The target is an SH3 domain-containing protein from Sphingomonadales.

Target sequence: MDKPDPRSVPLRGDLAHIALAGKYFVPHYAVPQPRTVMPGGAPLLAADEDGGEELCSLMEGDSFEVLDIAGAWAWGCLSVDGPVGYVQLDRLEPLS

Starting nanobody, numbered sequentially along the chain: EVQLVESGGGLVQAGGSLRLSCVASGIDVDDHTLAWYRQPPGNERDWVATIAGDRLFYADSVKGRFTVSRDNAKNTLYLQMNSLEPEDTATYYCWDFESRIWGQGTLVTVSS

Structure prediction before any mutation:
Amino acid sequence: MDKPDPRSVPLRGDLAHIALAGKYFVPHYAVPQPRTVMPGGAPLLAADEDGGEELCSLMEGDSFEVLDIAGAWAWGCLSVDGPVGYVQLDRLEPLS
Amino acid sequence: EVQLVESGGGLVQAGGSLRLSCVASGIDVDDHTLAWYRQPPGNERDWVATIAGDRLFYADSVKGRFTVSRDNAKNTLYLQMNSLEPEDTATYYCWDFESRIWGQGTLVTVSS
Repeated sequence: MDKPDPRSVPLRGDLAHIALAGKYFVPHYAVPQPRTVMPGGAPLLAADEDGGEELCSLMEGDSFEVLDIAGAWAWGCLSVDGPVGYVQLDRLEPLS
Repeated sequence: EVQLVESGGGLVQAGGSLRLSCVASGIDVDDHTLAWYRQPPGNERDWVATIAGDRLFYADSVKGRFTVSRDNAKNTLYLQMNSLEPEDTATYYCWDFESRIWGQGTLVTVSS
């Protein structure tokens, strides 16, 4: 069985978007937490590092579905169908 | 066209019970991942429960008190709410993760 494409399926080895719980079995499922992209926008990156491959550019006011936060990075997606990737946490409006 | 229509909301005293219904059209409820969300007055929508295949997931605040289920013959998702508290006061929404469609909501008011 081929592994799902990590850029289009919000699934990591131990964590998946909760909408995938009927299809993929993993230890944990995340409920998406939508956050708004800050003024100036943000790149959606394939990896949690500066200089990572940019998958697309998010614009101010876009909604990003956060599934996990680690250090300075949010991992998530635009929707359950992707694209999936990393955004710097300080580029997302704080939760009030 | 996909539609989700909630019903069953109303005024109930603390400690009481209600069952909410979400009737779907345009999808089969047994083929989709469906959820209940709620929006307390003046606040954001909060996730309540999800049914995905045979698996059930609940927010900590409702675990043990609420039960999500579905009736495939009626194409309906249910939320059984027991031991209701004033903090459960909200408009309750049905959500389909695949079609990204919300229902119109049904208001639940829990009085002390």

Nothing here comes from measurement; every structure and every effect on binding is a computed prediction.

How would you characterise the binding outcome of p.Arg55Ser with p.Arg100Tyr? In the binder's CDR2, Arg55 lies against target Phe25 and Tyr29, hydrogen bonding to the latter. In CDR3, Arg100 touches and hydrogen bonds to target Ser79.

Prediction: Greatly impaired binding. No reliable pose emerges. Serine probably lacks arginine's reach and tyrosine its flexibility, but either substitution could be responsible.

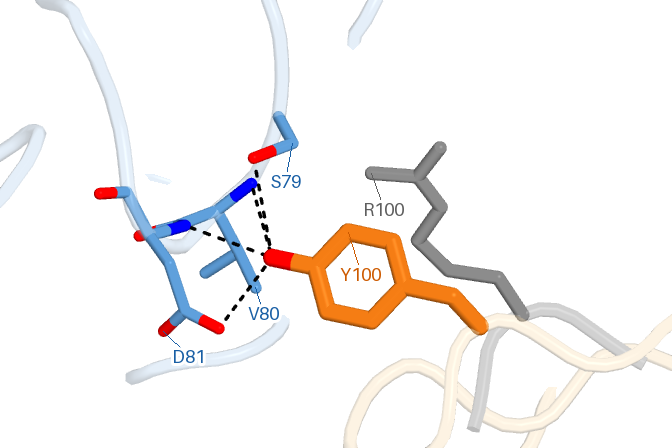
Substitution p.Arg100Tyr near target Ser79, Val80 and Asp81, with the old side chain gray, the new one orange and target residues blue. Dashes in these pictures mark polar contacts in a single prediction; the text counts only contacts that most of the models share.

Is p.Thr33Leu expected to increase affinity? Thr33, in CDR1, rests on target Ala19 and hydrogen bonds to its backbone.

Prediction: No, a large decrease is expected. The mutant cannot be placed with confidence. Leucine may be too bulky for a spot so close to the target's helical backbone.

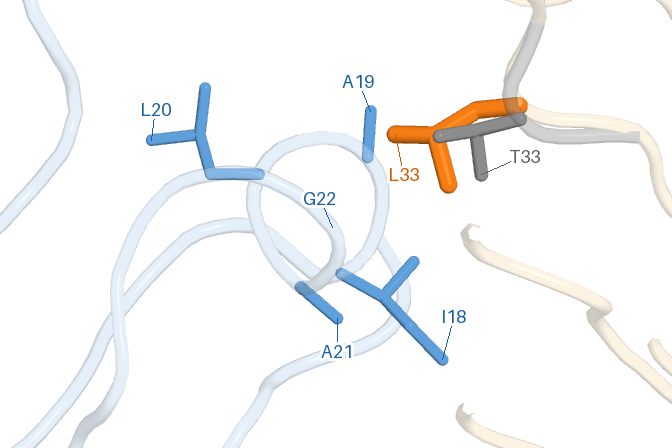
Substitution p.Thr33Leu, overlaid on the parent pose, near target Ile18, Ala19 and Ala21.

Would you expect p.Phe97Val to loosen the binder's hold? This CDR3 ring contacts target His17, Ile18, Ala19 and Pro32.

Prediction: Yes, it loosens greatly. The binding mode becomes uncertain, plausibly because a short, branched valine cannot cover the surface that the broad ring spans.

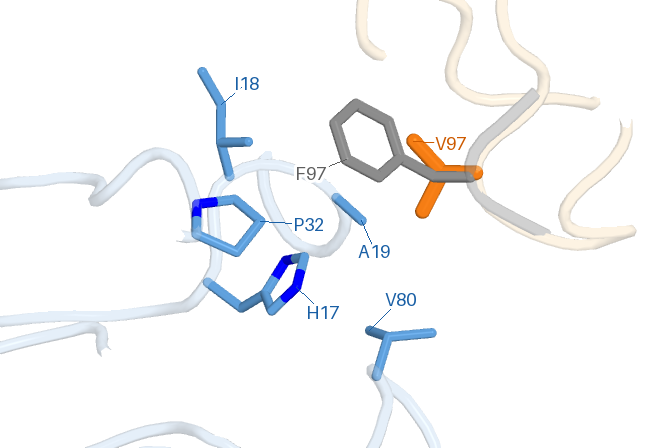
Substitution p.Phe97Val, overlaid on the parent pose, near target His17, Ile18, Ala19 and Pro32.

Would dropping p.Arg55Tyr from the panel mean missing a better binder? It replaces the arginine lying against target Phe25 and Tyr29.

Prediction: No, binding declines sharply. No dependable complex forms in the model. A ring might seem suited to aromatic neighbours, but it probably cannot follow the path of a flexible, charged arginine.

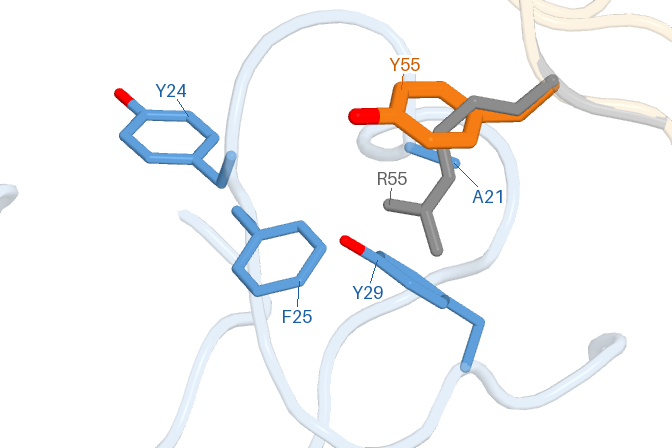
Substitution p.Arg55Tyr, overlaid on the parent pose, near target Phe25 and Tyr29.

What is the binding outcome of p.Phe97Tyr with p.Arg100Gln? Phe97 covers target His17, Ile18, Ala19 and Pro32, while Arg100 bonds to target Ser79.

Prediction: Improved binding, and this mutant becomes the parent sequence. Tyr97 keeps all the ring's partners. Gln100 still touches Ser79 but now hydrogen bonds to target Glu65 and the Leu78 backbone. Elsewhere, binder Glu98 meets target Val80, and framework Trp47 leaves target Ile18. The new polar contacts may explain the gain, though neither substitution is tested alone.

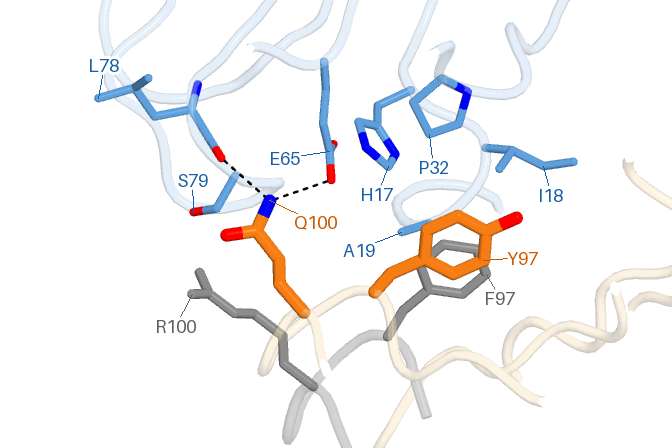
Substitutions p.Phe97Tyr and p.Arg100Gln among target His17, Ile18, Ala19, Pro32, Glu65, Leu78 and Ser79.

Should p.Trp95Tyr raise affinity? Trp95, in CDR3, only grazes Glu65 on a target strand.

Prediction: Yes, an increase is expected, and the substitution joins the parent sequence. Tyr95 hydrogen bonds to Glu65. Its hydroxyl seems better placed to reach the carboxylate than anything tryptophan offers.

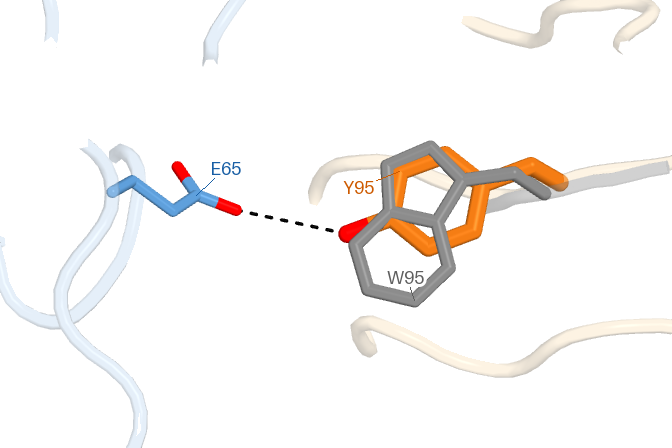
Substitution p.Trp95Tyr beside target Glu65.

Would p.Thr33Glu with p.Tyr97Arg weaken the hold? Both binder residues touch target Ala19, and Tyr97 also covers His17, Ile18 and Pro32.

Prediction: Yes, it weakens greatly. No trustworthy pose is found. Both substitutions bring charge to a largely nonpolar patch, where shedding water is probably costly, but their effects cannot be separated.

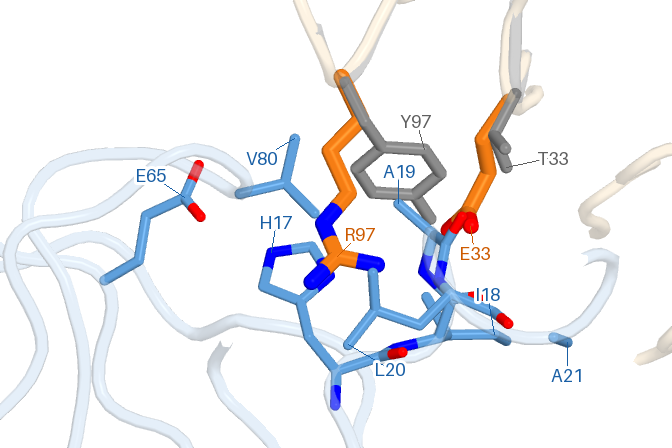
Substitutions p.Thr33Glu and p.Tyr97Arg, overlaid on the parent pose, near target His17, Ile18 and Ala19.

Suppose we skip p.Thr33Ile with p.Ala52Ile: do we miss a better binder? Thr33 sits on target Ala19, and Ala52 of CDR2 on target Ala21.

Prediction: No, binding falls steeply. The model settles on no clear arrangement. Isoleucine matches the nonpolar character of these alanines, but either enlarged side chain could push the helix away.

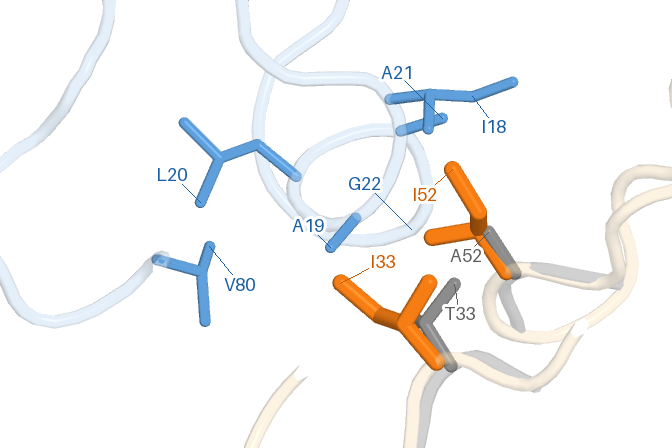
Substitutions p.Thr33Ile and p.Ala52Ile, overlaid on the parent pose, near target Ala19 and Ala21.

How does binding respond to p.Thr33Asn with p.Gly53Ser? Thr33 bonds to the backbone of target Ala19, and Gly53 of CDR2 just brushes target Gly22.

Prediction: Severely impaired binding, with no convincing pose. Asparagine can hydrogen bond but is larger than threonine, while serine adds a side chain where there was none. Crowding at either position is plausible.

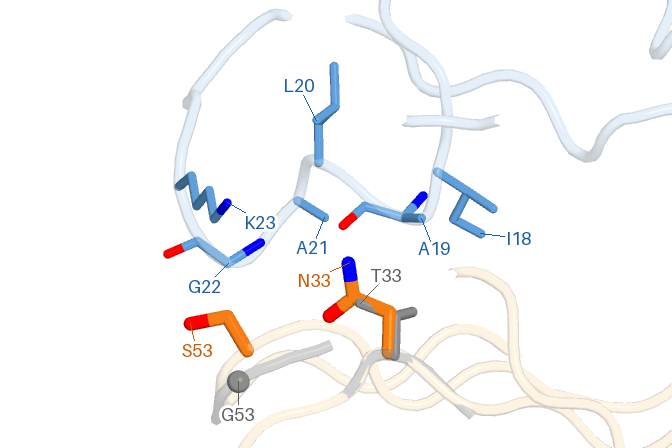
Substitutions p.Thr33Asn and p.Gly53Ser, overlaid on the parent pose, near target Ala19 and Gly22.

Is p.Thr33Tyr expected to bind more strongly? It exchanges the threonine on target Ala19 for a ring that also carries a hydroxyl.

Prediction: No, affinity is expected to drop sharply. The complex is poorly defined. As with leucine, size is the likely obstacle, and keeping a hydroxyl does not compensate.

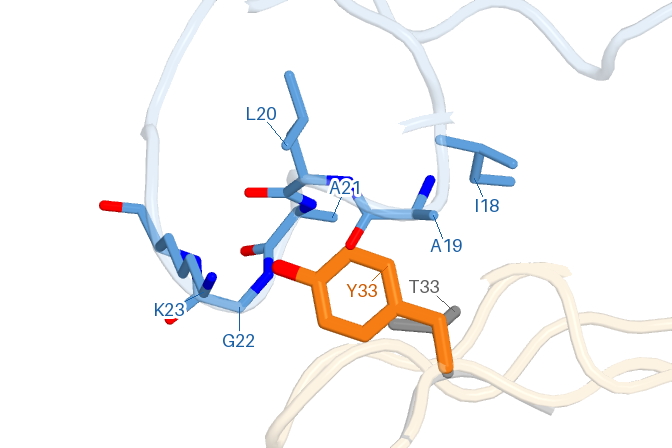
Substitution p.Thr33Tyr, overlaid on the parent pose, near target Ile18, Ala19 and Ala21.

Would you expect p.Gly53Pro to loosen the grip? Gly53 makes only glancing contact with target Gly22.

Prediction: Yes, it loosens considerably. Pro53 has no consistent partner. Nearby binder Arg55 now rests on target Ala21, losing its Phe25 contact and its hydrogen bonds to Tyr29 and the Ala21 backbone. Proline's constrained backbone may reshape CDR2, so even a residue that scarcely touches the target can matter.

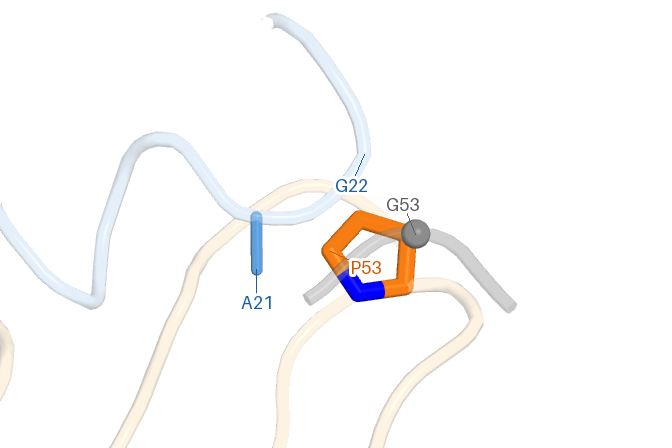
Substitution p.Gly53Pro near target Ala21 and Gly22.

Would leaving out p.Ala52Val with p.Tyr97Arg cost us a better binder? Ala52 meets target Ala21, and Tyr97 spans target His17, Ile18, Ala19 and Pro32.

Prediction: No, binding is far poorer, and the pose is unresolved. Both mutants carrying Arg97 fare badly, which suggests that this surface needs a ring, although valine could also crowd Ala21.

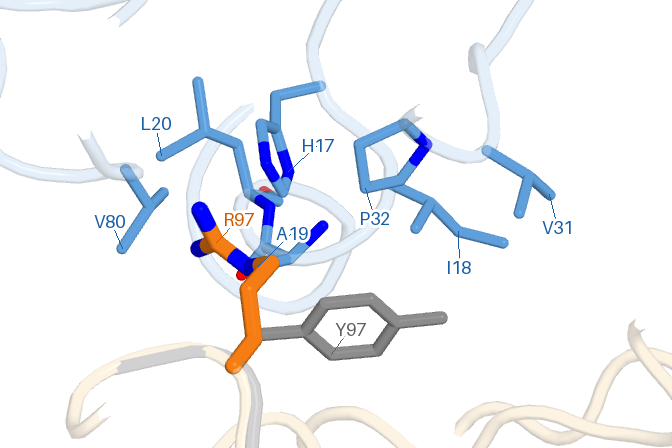
Substitution p.Tyr97Arg, overlaid on the parent pose, near target His17, Ile18, Ala19 and Pro32.

How would you describe the outcome of p.Arg55Trp with p.Glu98Ile? Arg55 touches target Phe25 and Tyr29 and hydrogen bonds to Tyr29 and the Ala21 backbone. Glu98, in CDR3, leans on target Val80.

Prediction: Heavily impaired binding. Trp55 retains only Phe25, Ile98 hardly reaches Val80, and binder Ala52 leaves Ala21. Framework Tyr37 gains a hydrogen bond to the target's Pro32 backbone, and framework Glu44 meets target Leu95. The binder appears to shift away from its close fit on the helix, and either substitution might cause that.

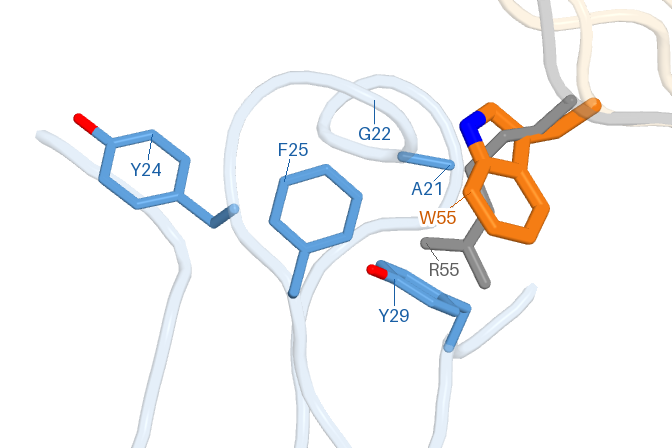
Substitution p.Arg55Trp near target Ala21, Phe25 and Tyr29.

Do we expect higher affinity from p.Tyr95Arg? Tyr95 currently hydrogen bonds to target Glu65.

Prediction: No, a large decrease is expected. Arg95 forms a salt bridge with Glu65, but binder Gln100 loses its bond to that glutamate and binder Glu98 parts from target Val80. Arginine may displace its CDR3 neighbours, costing more than the charge pair returns.

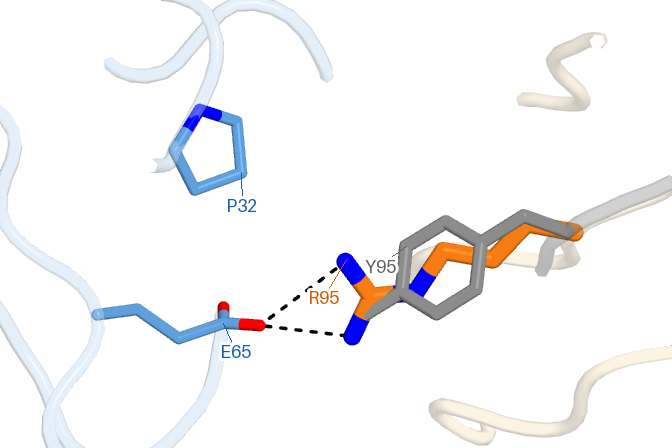
Substitution p.Tyr95Arg near target Pro32 and Glu65.

Would p.Thr33Ala loosen the hold? The threonine both rests on target Ala19 and hydrogen bonds to its backbone.

Prediction: No, it tightens, and this mutant becomes the parent sequence. Ala33 keeps the contact without the hydrogen bond. Binder Arg55 now leans on target Ala21, giving up its backbone bond there and its packing against Phe25 and Tyr29, while binder Glu98 approaches the like-charged target Asp81. These contacts do not explain the gain. Since every mutant with a larger residue at 33 fares badly, a smaller one may simply seat the helix more comfortably.

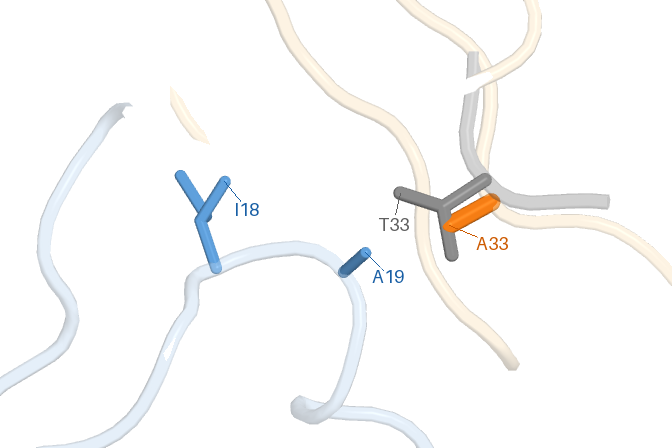
Substitution p.Thr33Ala beside target Ile18 and Ala19.

If we discard p.Ala52Ile with p.Arg55Asp, do we lose a better binder? Both binder residues now contact target Ala21.

Prediction: No, binding declines steeply, with no credible pose. Isoleucine may overfill the space, while aspartate shortens the side chain and reverses its charge. Either could account for the loss.

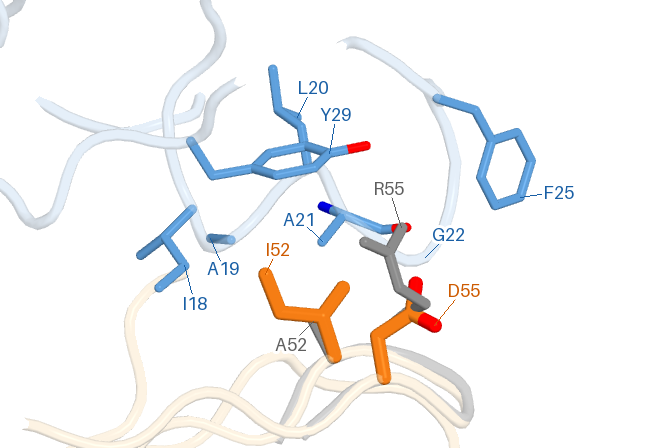
Substitutions p.Ala52Ile and p.Arg55Asp, overlaid on the parent pose, near target Ala21, Phe25 and Tyr29.

What happens to binding with p.Tyr95Thr and p.Tyr97Phe? In this parent sequence Tyr95 only skims target Glu65, while Tyr97 still covers target His17, Ile18, Ala19 and Pro32.

Prediction: Greatly impaired binding. The binder's position becomes uncertain. Phe97 is compatible with a modelled complex in the starting design, so suspicion falls on the loss of the ring at 95, which may support CDR3. This pair cannot prove it.

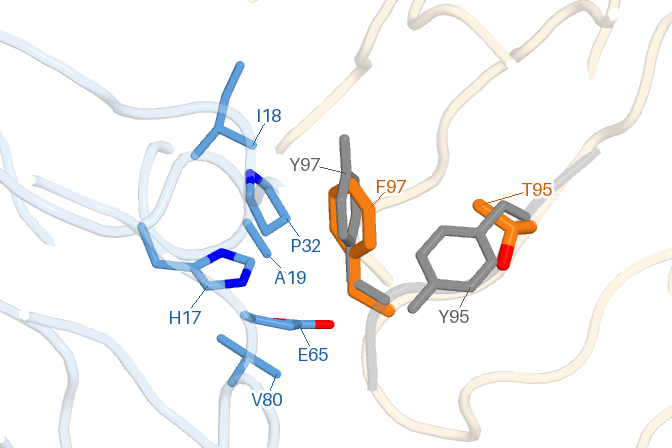
Substitutions p.Tyr95Thr and p.Tyr97Phe, overlaid on the parent pose, near target His17, Ile18, Ala19, Pro32 and Glu65.

Is p.Phe57Ser with p.Tyr95Trp expected to increase affinity? Phe57, in CDR2, nestles against target Ile18, Ala21 and Tyr29, and Tyr95 lightly touches target Glu65.

Prediction: No, a large decrease is expected, and no reliable pose remains. Serine probably leaves a nonpolar patch uncovered. Restoring Trp95 also undoes an earlier gain, so both substitutions may contribute.

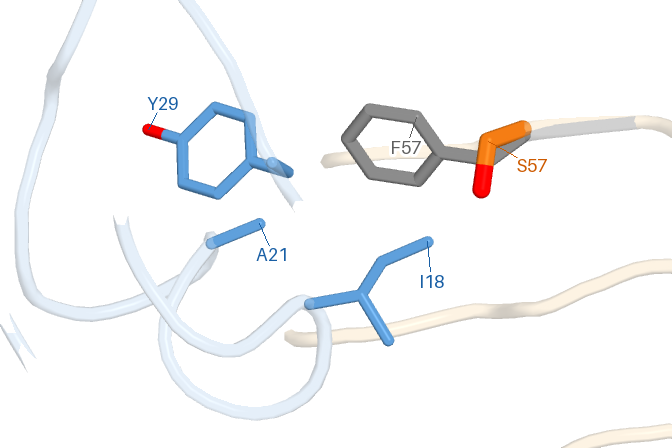
Substitution p.Phe57Ser, overlaid on the parent pose, near target Ile18, Ala21 and Tyr29.

The best design overall carries p.Thr33Ala, p.Trp95Tyr, p.Phe97Tyr and p.Arg100Gln. It is predicted to bind far better than the starting nanobody, with a confidently modelled interface.

Final sequence: EVQLVESGGGLVQAGGSLRLSCVASGIDVDDHALAWYRQPPGNERDWVATIAGDRLFYADSVKGRFTVSRDNAKNTLYLQMNSLEPEDTATYYCYDYESQIWGQGTLVTVSS

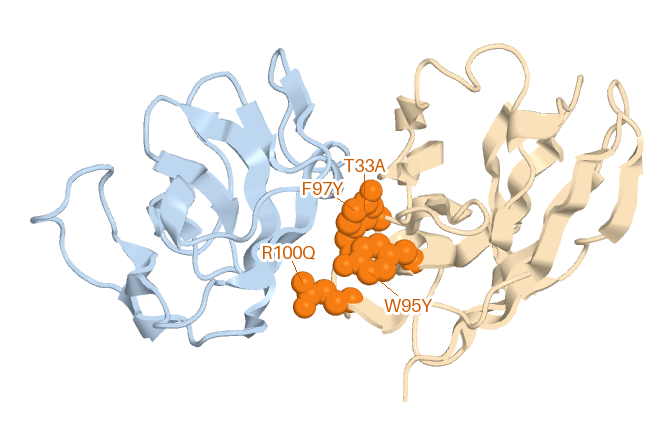
The final complex, with the target pale blue, the binder pale orange and side chains that differ from the start as orange spheres.

So what does this target want from a binder? The predictions favor a close, largely nonpolar fit around its Ile18, Ala19 and Ala21. Small binder residues suit this stretch: alanine at 33 and 52, with glycine at 53. Rings flank them, Phe57 against target Ile18, Ala21 and Tyr29, and Tyr97 across target His17, Ile18, Ala19 and Pro32. Binder Thr50 and Trp47 add contacts with target Ile18 and Val31, respectively.

Toward target Glu65, Leu78 and Ser79, the predictions favor neutral hydrogen bonding side chains, Tyr95 and Gln100, although the Tyr95 contact is faint in the final model. Arginine remains preferred at binder position 55, despite its changing partners.

They disfavor bulk at 33 or 52, proline at 53, charge on the nonpolar patch, and removal of the rings at 57, 95 or 97. The evidence for 52 and 57 comes only from paired substitutions. Overall, fit appears to count for more than any single hydrogen bond or salt bridge.